# Antibody substitutions at the surface of an S1 domain

The binder covered a face of the target built mainly from β-strands, where exposed phenylalanines and a leucine lay among charged side chains and neighbouring loops. The target was the S1 motif domain of polyribonucleotide nucleotidyltransferase from Bdellovibrio bacteriovorus, and the binder was an antibody Fv.

Target sequence: GKTYKGRIVKIAEFGAFVEILPNTQGLLHISEISNERVRAVSDVLKEGEIIDVKVLEVDRSGRVKLSRK

Starting design: VH: QVQLQQSGPRLVRPSQTLSLTCAISGDSITSSPSILSWIRQSPSRGLEWLGRTLYDMGPTNDYAVSVKSRITVNPDTSRNQFTLQLNSVTPEDTALYYCARVQFDSKILSKVKGFYWGQGTLVTVSS VL: QSALTQPASVSGSPGQSITISCTGTSSEIVDLNYVNWYQQHPDKAPKVLLYEVSKRPSGVSSRFSGSKSGNTASLTISGLQAEDQADYHCSSATESYERVFGGGTKLTVL

Backbone model:
């Protein structure tokens, strides 16, 4: 549940890939970007942007599930 | 290598539920994040995207508006497969159905590792 | 009405280059940054040739290239070969993060 700074490394139609630590990327799904409906990821996020994200879950391999709600 | 094998009925009566299965071999659904999709093809409408489950430590589903009220896509990680369920079918649902996987790299998630398609299942909806 | 328009057919001779277009009806409806291209031979499943406009999956020939300008994405096939005769489809993302396909283009190699 902690908040981290993350850099957006790639925008996809379904969300954004975010690097929160060296060699640690997670997926921020479009439904997790905001409590309000987001029409398109590119409307609210930009490649290279630094954002605050919450880590919801970490698996055994170190992959993370992200949210910006 | 990774293969997607489809199974399911070839004839379904109107108003019934169409259920198709896509089994994955050569790799696990959970080995890396994946988009698991269903697409259909008919002469009158060409290729139509029906929906997907984005599987990354759990499913997140998105469905085409045209079928959203009738469709479910379910991953089954224990059987290494995912299913399509389309309720209340009509003859307009007659089509060749495909499953597909977009697999991401397990470490650099933004990198696509591979694209895979099933062989197709022709489903006829008629009396 | 498809949100993506492709020509019904194109033709070319071996060794030539050809281009297949995929035009969005509105940028508000279709985002061409997520265009994929597919090759489909008769009785076969589609095969991804390009994704994200111009990226080639491993194993896809560099003869296939993609671009976009304005509201149109293009697939270019250079050094046309007999086995390139197939149907070609484009797809891209919509506002609701659905995907839509174009109507398909039949390529004939003469």
């Amino acid at each position: 549940g902690k908040t981290y700074k993350g850099r957006i490394v790639k925008i996809a139609e379904f969300g954004a890939f975010v690097e929160i630590l060296p060699n640690t990327q997670g997926l921020l799904h479009i439904s997790e970007i905001s409590n309000e409906r987001v029409r398109a990821v590119s409307d609210v996020l930009k490649e290279g942007e630094i954002i605050d994200v919450k880590v919801l879950e970490v698996d055994r391999s170190g992959r993370v599930k992200l949210s910006r709600k | 290598q990774v293969q997607l094998q489809q199974s399911g009925p070839r004839l379904v009566r109107p108003s019934q539920t169409l259920s198709l299965t896509c089994a994955i071999s050569g790799d696990s659904i959970t080995s890396s994040p994946s988009i698991l999709s269903w697409i259909r093809q008919s002469p009158s409408r060409g290729l139509e995207w029906l929906g997907r489950t984005l599987y990354d430590m759990g499913p997140t589903n998105d469905y085409a508006v045209s079928v959203k009220s009738r469709i479910t896509v379910n991953p089954d990680t224990s059987r290494n497969q995912f299913t399509l369920q389309l309720n209340s079918v009509t003859p307009e649902d007659t089509a060749l159905y495909y499953c597909a996987r977009v697999q991401f790299d397990s470490k650099i998630l933004s990198k696509v590792k591979g694209f895979y398609w099933g062989q197709g299942t022709l489903v006829t909806v008629s009396s | 009405q498809s949100a993506l328009t492709q020509p019904a057919s194109v033709s070319g001779s071996p060794g030539q280059s050809i281009t297949i277009s995929c035009t969005g009806t509105s940028s508000e409806i279709v985002d061409l940054n997520y265009v994929n291209w597919y090759q489909q031979h008769p009785d076969k499943a589609p095969k991804v040739l390009l994704y994200e406009v111009s990226k080639r999956p491993s194993g896809v020939s560099s003869r296939f290239s993609g671009s976009k300008s304005g509201n149109t994405a293009s697939l270019t096939i250079s050094g046309l070969q007999a086995e390139d005769q197939a149907d070609y489809h484009c797809s891209s993302a919509t506002e609701s993060y659905e995907r839509v396909f174009g109507g398909g283009t039949k390529l004939t190699v003469l």

Numbering ran sequentially along each chain, not by an antibody scheme. Initially, the heavy chain covered target Phe14, Phe17, Leu27 and the strand from Arg63 to Lys65, while the light chain met target Lys10 to Glu13, Ile30 and Arg39. All structures and binding effects were computed and would need experimental confirmation.

## Light-chain R99S

R99S rendered the binder less potent in prediction than the starting design, which remained the current lead. Light-chain Arg99, in CDR-L3, had formed a salt bridge with target Glu13. The short, neutral serine hardly reached that residue, so the lost charge pair probably explained the decline.

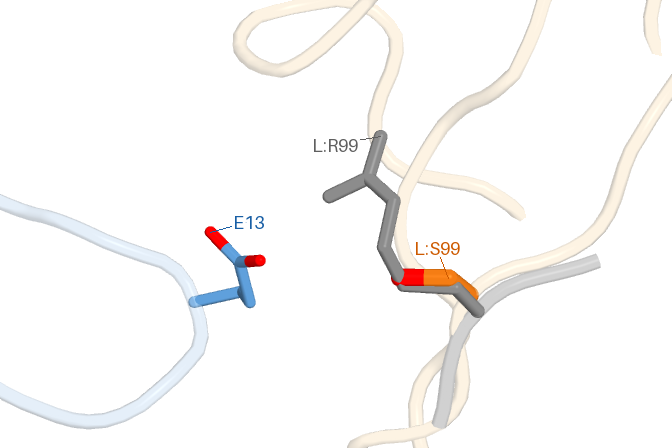
Light-chain R99S beside target Glu13, with the old side chain gray, the new one orange and target residues blue. Here and below, any dashes link polar atoms that lie close in one sampled model; the description keeps to bonds found in a majority of the models.

## Heavy-chain S32W

Variant S32W behaved as an improved binder in the model and became the current lead. In CDR-H1, serine had only grazed target Arg63, whereas tryptophan lay against target Phe17, Gln25, Gly26 and Arg63. The pose shifted and heavy-chain Thr30 lost its backbone hydrogen bond to target Arg63, but burial of the broad ring plausibly outweighed this.

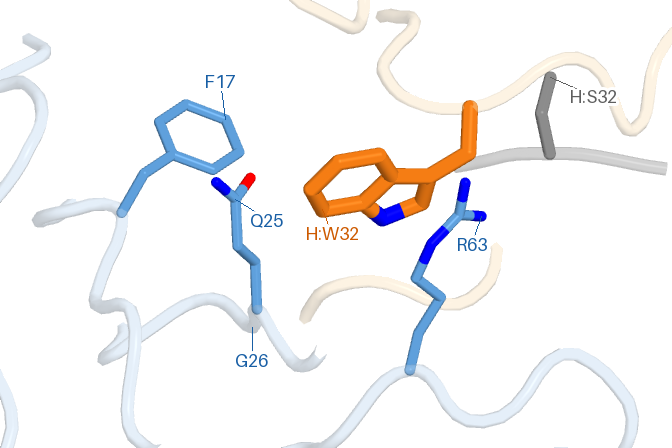
Heavy-chain S32W with target Phe17, Gln25, Gly26 and Arg63.

## Heavy-chain F104L

Adding F104L was expected to leave binding about the same, and it was not kept. This CDR-H3 position traded contact with target Phe14 for contact with target Phe17, suggesting that another sizeable hydrophobic side chain could serve here.

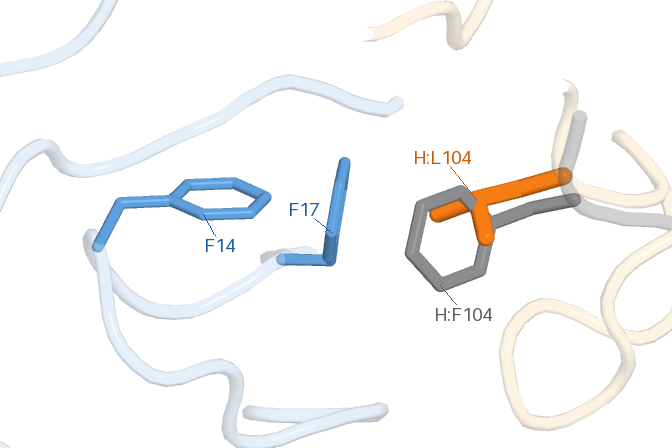
Heavy-chain F104L with target Phe14 and Phe17.

## Heavy-chain W32S/D56F with light-chain E28D/Y34F

With heavy-chain W32S/D56F and light-chain E28D/Y34F made together, predicted binding was better, and this mutant became the current lead. The tryptophan contacts disappeared. In CDR-H2, however, heavy-chain Asp56 had sat near the like charge of target Asp59, and its replacement phenylalanine nestled against target Leu27, Arg63, Val64 and Lys65.

In CDR-L1, position 28 exchanged a salt bridge with target Arg39 for a backbone hydrogen bond, and Phe34 added contact with target Ile11. Replacing repulsion with packing was an attractive explanation, but no single substitution could be credited.

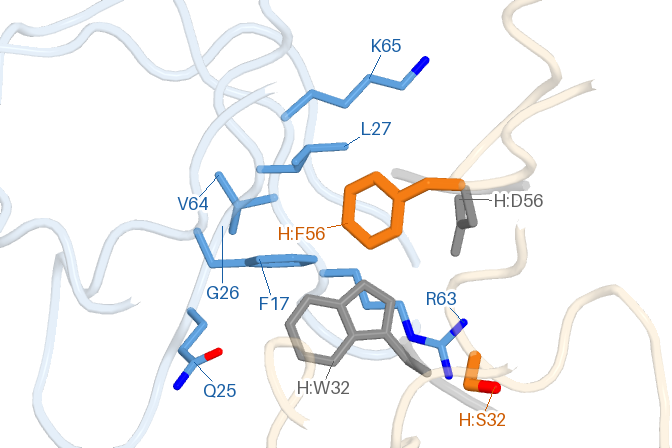
Heavy-chain W32S/D56F with target Phe17, Gln25 to Leu27 and Arg63 to Lys65.

## Heavy-chain S31G

S31G was a probable wash for predicted binding and was not retained. Both serine and glycine at this CDR-H1 position made a backbone hydrogen bond to target Arg63, which apparently needed no side chain from the binder.

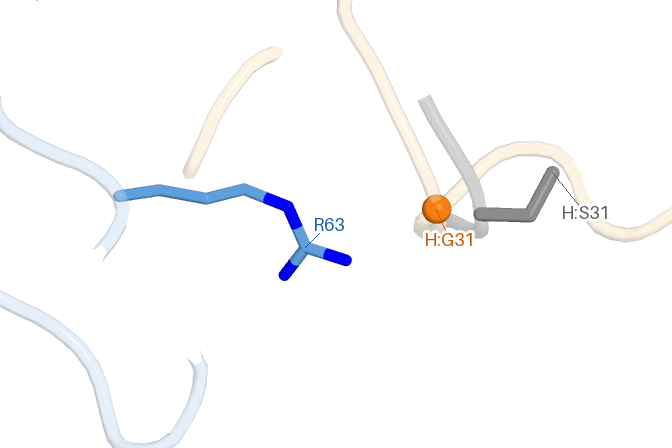
Heavy-chain S31G with target Arg63.

## Light-chain D31S

When binding was computed for D31S, the result was parity with the current lead, which stayed in place. Light-chain Asp31, in CDR-L1, had hydrogen-bonded to target Ser42, while serine made no lasting contact. That bond seemed to contribute little, as often happens where water can substitute.

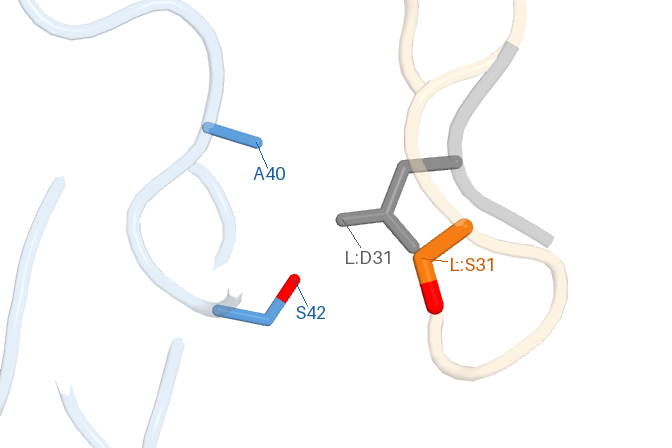
Light-chain D31S with target Ala40 and Ser42.

## Heavy-chain S32Q/M57E/F104I/S106E

S32Q/M57E/F104I/S106E rendered the binder far less potent in prediction and was discarded. Heavy-chain Met57, in CDR-H2, had stretched across target Glu57 to Asp59 and Arg63 to Lys65. Glutamate covered less, lost the backbone hydrogen bond to target Lys65 and put negative charge beside target Asp59.

Heavy-chain Ile104 lost contact with both target phenylalanines, while positions 32 and 106 hardly engaged before or after. Repulsion and lost packing probably both contributed, in unknown shares.

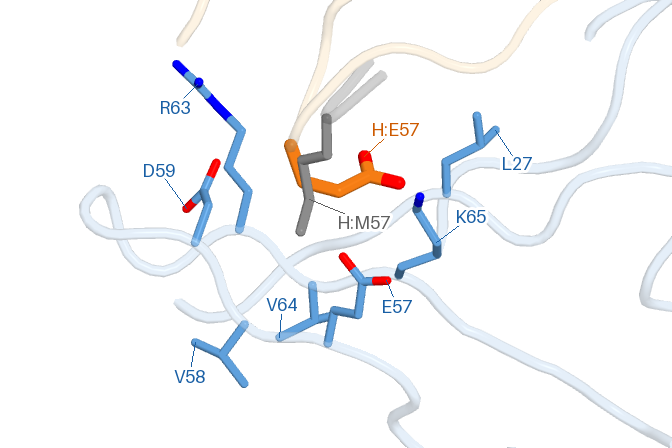
Heavy-chain M57E with target Leu27, Glu57 to Asp59 and Arg63 to Lys65.

## Heavy-chain P33L

Variant P33L behaved as an improved binder in the model and became the current lead. In CDR-H1, proline had made no persistent contact in the preceding lead, whereas leucine reached target Phe14 and Phe17. Covering these exposed rings with a nonpolar side chain apparently outweighed the hydrogen bonds lost elsewhere, to target Gln25 and Ser42.

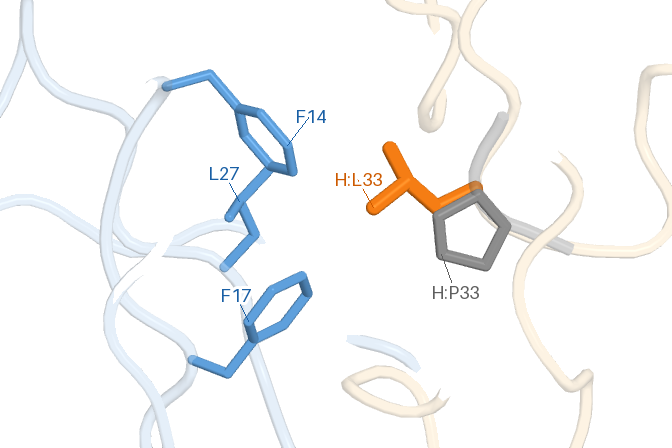
Heavy-chain P33L with target Phe14, Phe17 and Leu27.

## Heavy-chain F56D/M57R with light-chain V30G/F34Y

With heavy-chain F56D/M57R and light-chain V30G/F34Y made together, binding was expected to be far poorer, and the mutant was dropped. Heavy-chain Asp56 again approached target Asp59 and gave up most of the phenylalanine's packing. Heavy-chain Arg57 gained a salt bridge to target Glu57 but lost methionine's hold on target Asp59, Val64 and Lys65.

Light-chain position 30 had no stable contact either way, and light-chain Tyr34 added a hydrogen bond to the backbone of target Ala12. The new polar bonds seemingly could not repay the lost packing, although no substitution was isolated.

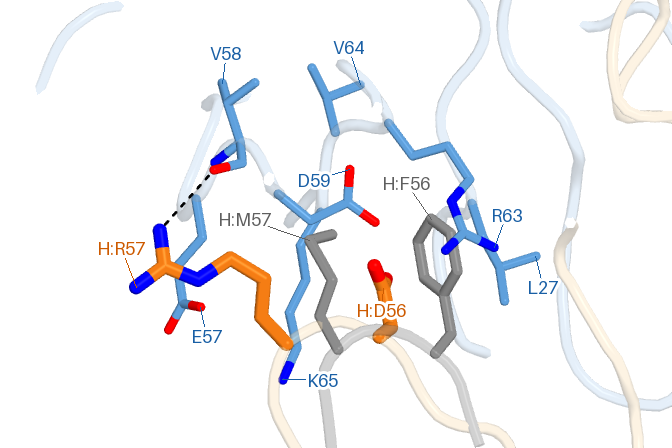
Heavy-chain F56D/M57R with target Leu27, Glu57 to Asp59 and Arg63 to Lys65.

## Heavy-chain M57T

Adding M57T was predicted to make binding weaker, so methionine stayed. Threonine still touched target Glu57 and Asp59 but lost target Val64 and Lys65, including the backbone hydrogen bond. Its short, branched side chain probably could not span the site.

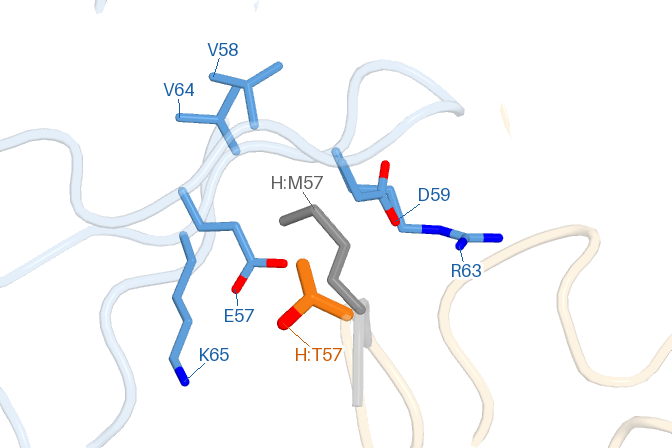
Heavy-chain M57T with target Glu57 to Asp59 and Arg63 to Lys65.

## Heavy-chain M57W

M57W was a probable impairment of modelled binding and was not kept. Tryptophan settled against target Leu27, Arg63 and Lys65 without the backbone hydrogen bond, while heavy-chain Phe56 lost target Leu27. Methionine's flexible shape therefore seemed to matter more than hydrophobic bulk alone.

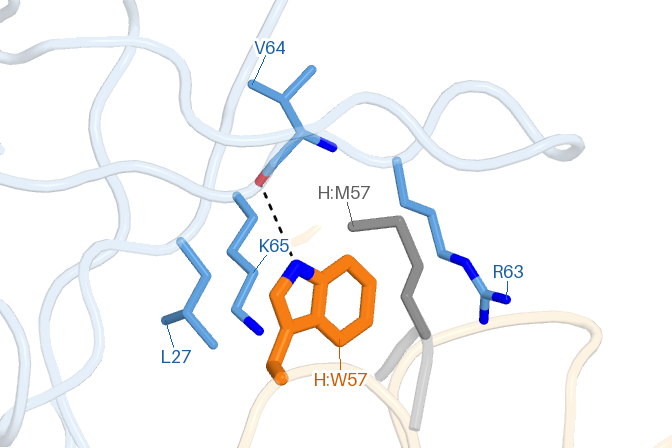
Heavy-chain M57W, with the old binder laid onto the new pose, beside target Leu27 and Arg63 to Lys65.

## Light-chain E95N

Binding computed for E95N showed parity with the current lead, and glutamate stayed. In CDR-L3, asparagine preserved the backbone hydrogen bond to target Arg37 and the contact with target Arg39. It lost the salt bridge to target Arg37, which thus appeared dispensable.

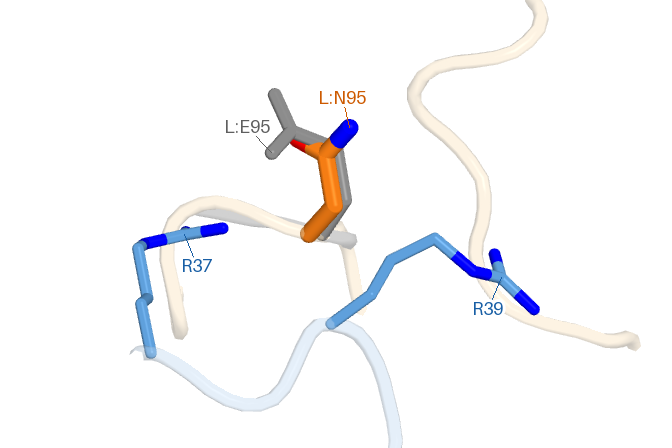
Light-chain E95N with target Arg37 and Arg39.

## Heavy-chain T60F

T60F rendered the binder neither more nor less potent in prediction and was not adopted. In CDR-H2, phenylalanine kept threonine's contact with target His29 and also reached target Lys65. The contacts did not explain why this brought no gain.

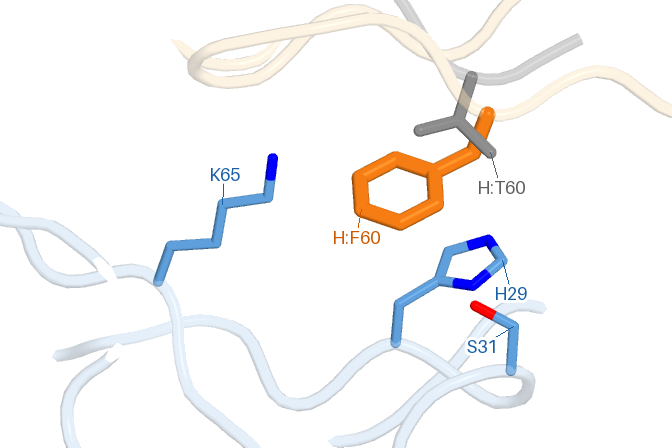
Heavy-chain T60F with target His29, Ser31 and Lys65.

## Light-chain F34Y

Variant F34Y behaved in the model as equivalent to the current lead, which was retained. Tyrosine lost target Ile11 but still rested against target Ala12 and Glu13. Either ring seemed adequate, suggesting that this exchange had mattered little in the earlier combined mutants.

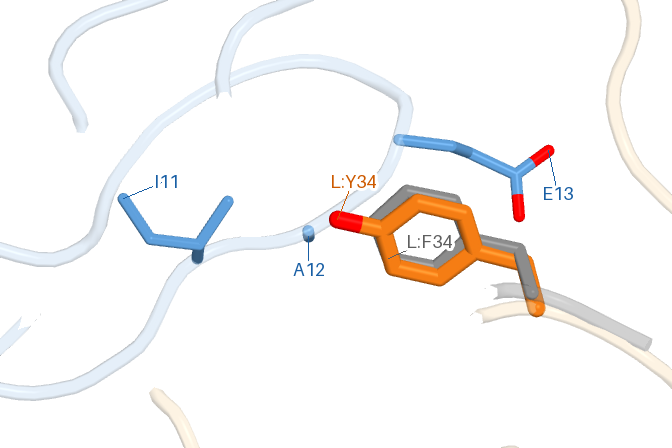
Light-chain F34Y with target Ile11, Ala12 and Glu13.

## Light-chain F34I

Adding F34I was expected to weaken binding, so phenylalanine stayed. Isoleucine touched only target Glu13, losing target Ile11 and Ala12, and light-chain Glu95 lost its bonds to target Arg37. A flat ring probably covered this stretch better than a branched side chain.

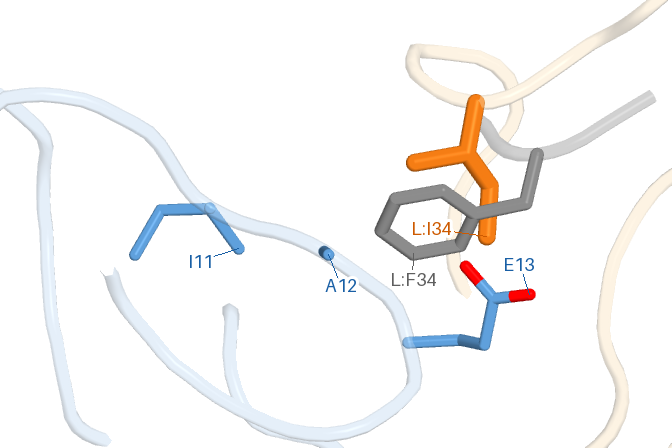
Light-chain F34I with target Ile11, Ala12 and Glu13.

## What the target wanted from a binder

The best design carried heavy-chain P33L/D56F and light-chain E28D/Y34F, and its predicted binding was far better than that of the start.

Final design: VH: QVQLQQSGPRLVRPSQTLSLTCAISGDSITSSLSILSWIRQSPSRGLEWLGRTLYFMGPTNDYAVSVKSRITVNPDTSRNQFTLQLNSVTPEDTALYYCARVQFDSKILSKVKGFYWGQGTLVTVSS VL: QSALTQPASVSGSPGQSITISCTGTSSDIVDLNFVNWYQQHPDKAPKVLLYEVSKRPSGVSSRFSGSKSGNTASLTISGLQAEDQADYHCSSATESYERVFGGGTKLTVL

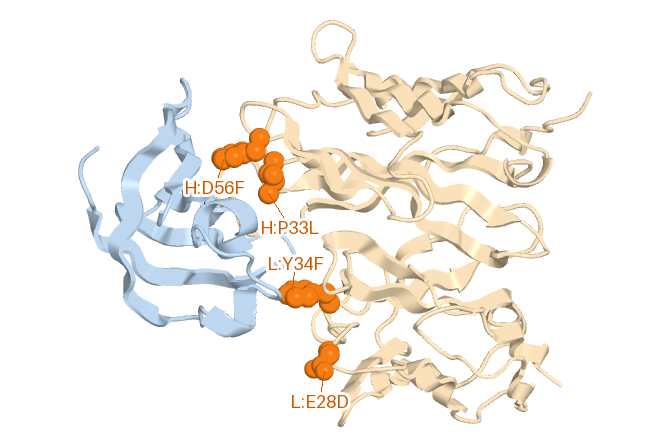
The final complex, with the target pale blue, the binder pale orange and side chains that differ from the start as orange spheres.

The predictions favored nonpolar coverage by the heavy chain: leucine at 33 and phenylalanine or leucine at 104 over target Phe14 and Phe17, and flexible methionine at 57 reaching target Val64 and Lys65. They also favored designs with heavy-chain Phe56 against target Leu27, although that position changed only in combinations. On the light chain, they favored an aromatic ring at 34 and Arg99 paired with target Glu13, while the bond to target Ser42 and the salt bridge to target Arg37 appeared optional.

The predictions disfavored threonine or tryptophan at heavy-chain 57, and removal of the light-chain ring at 34 or charge at 99. The largest predicted losses came from combined mutants that put charged side chains at heavy-chain 56 or 57, where the target, despite its own charges, seemed to prefer hydrophobic packing.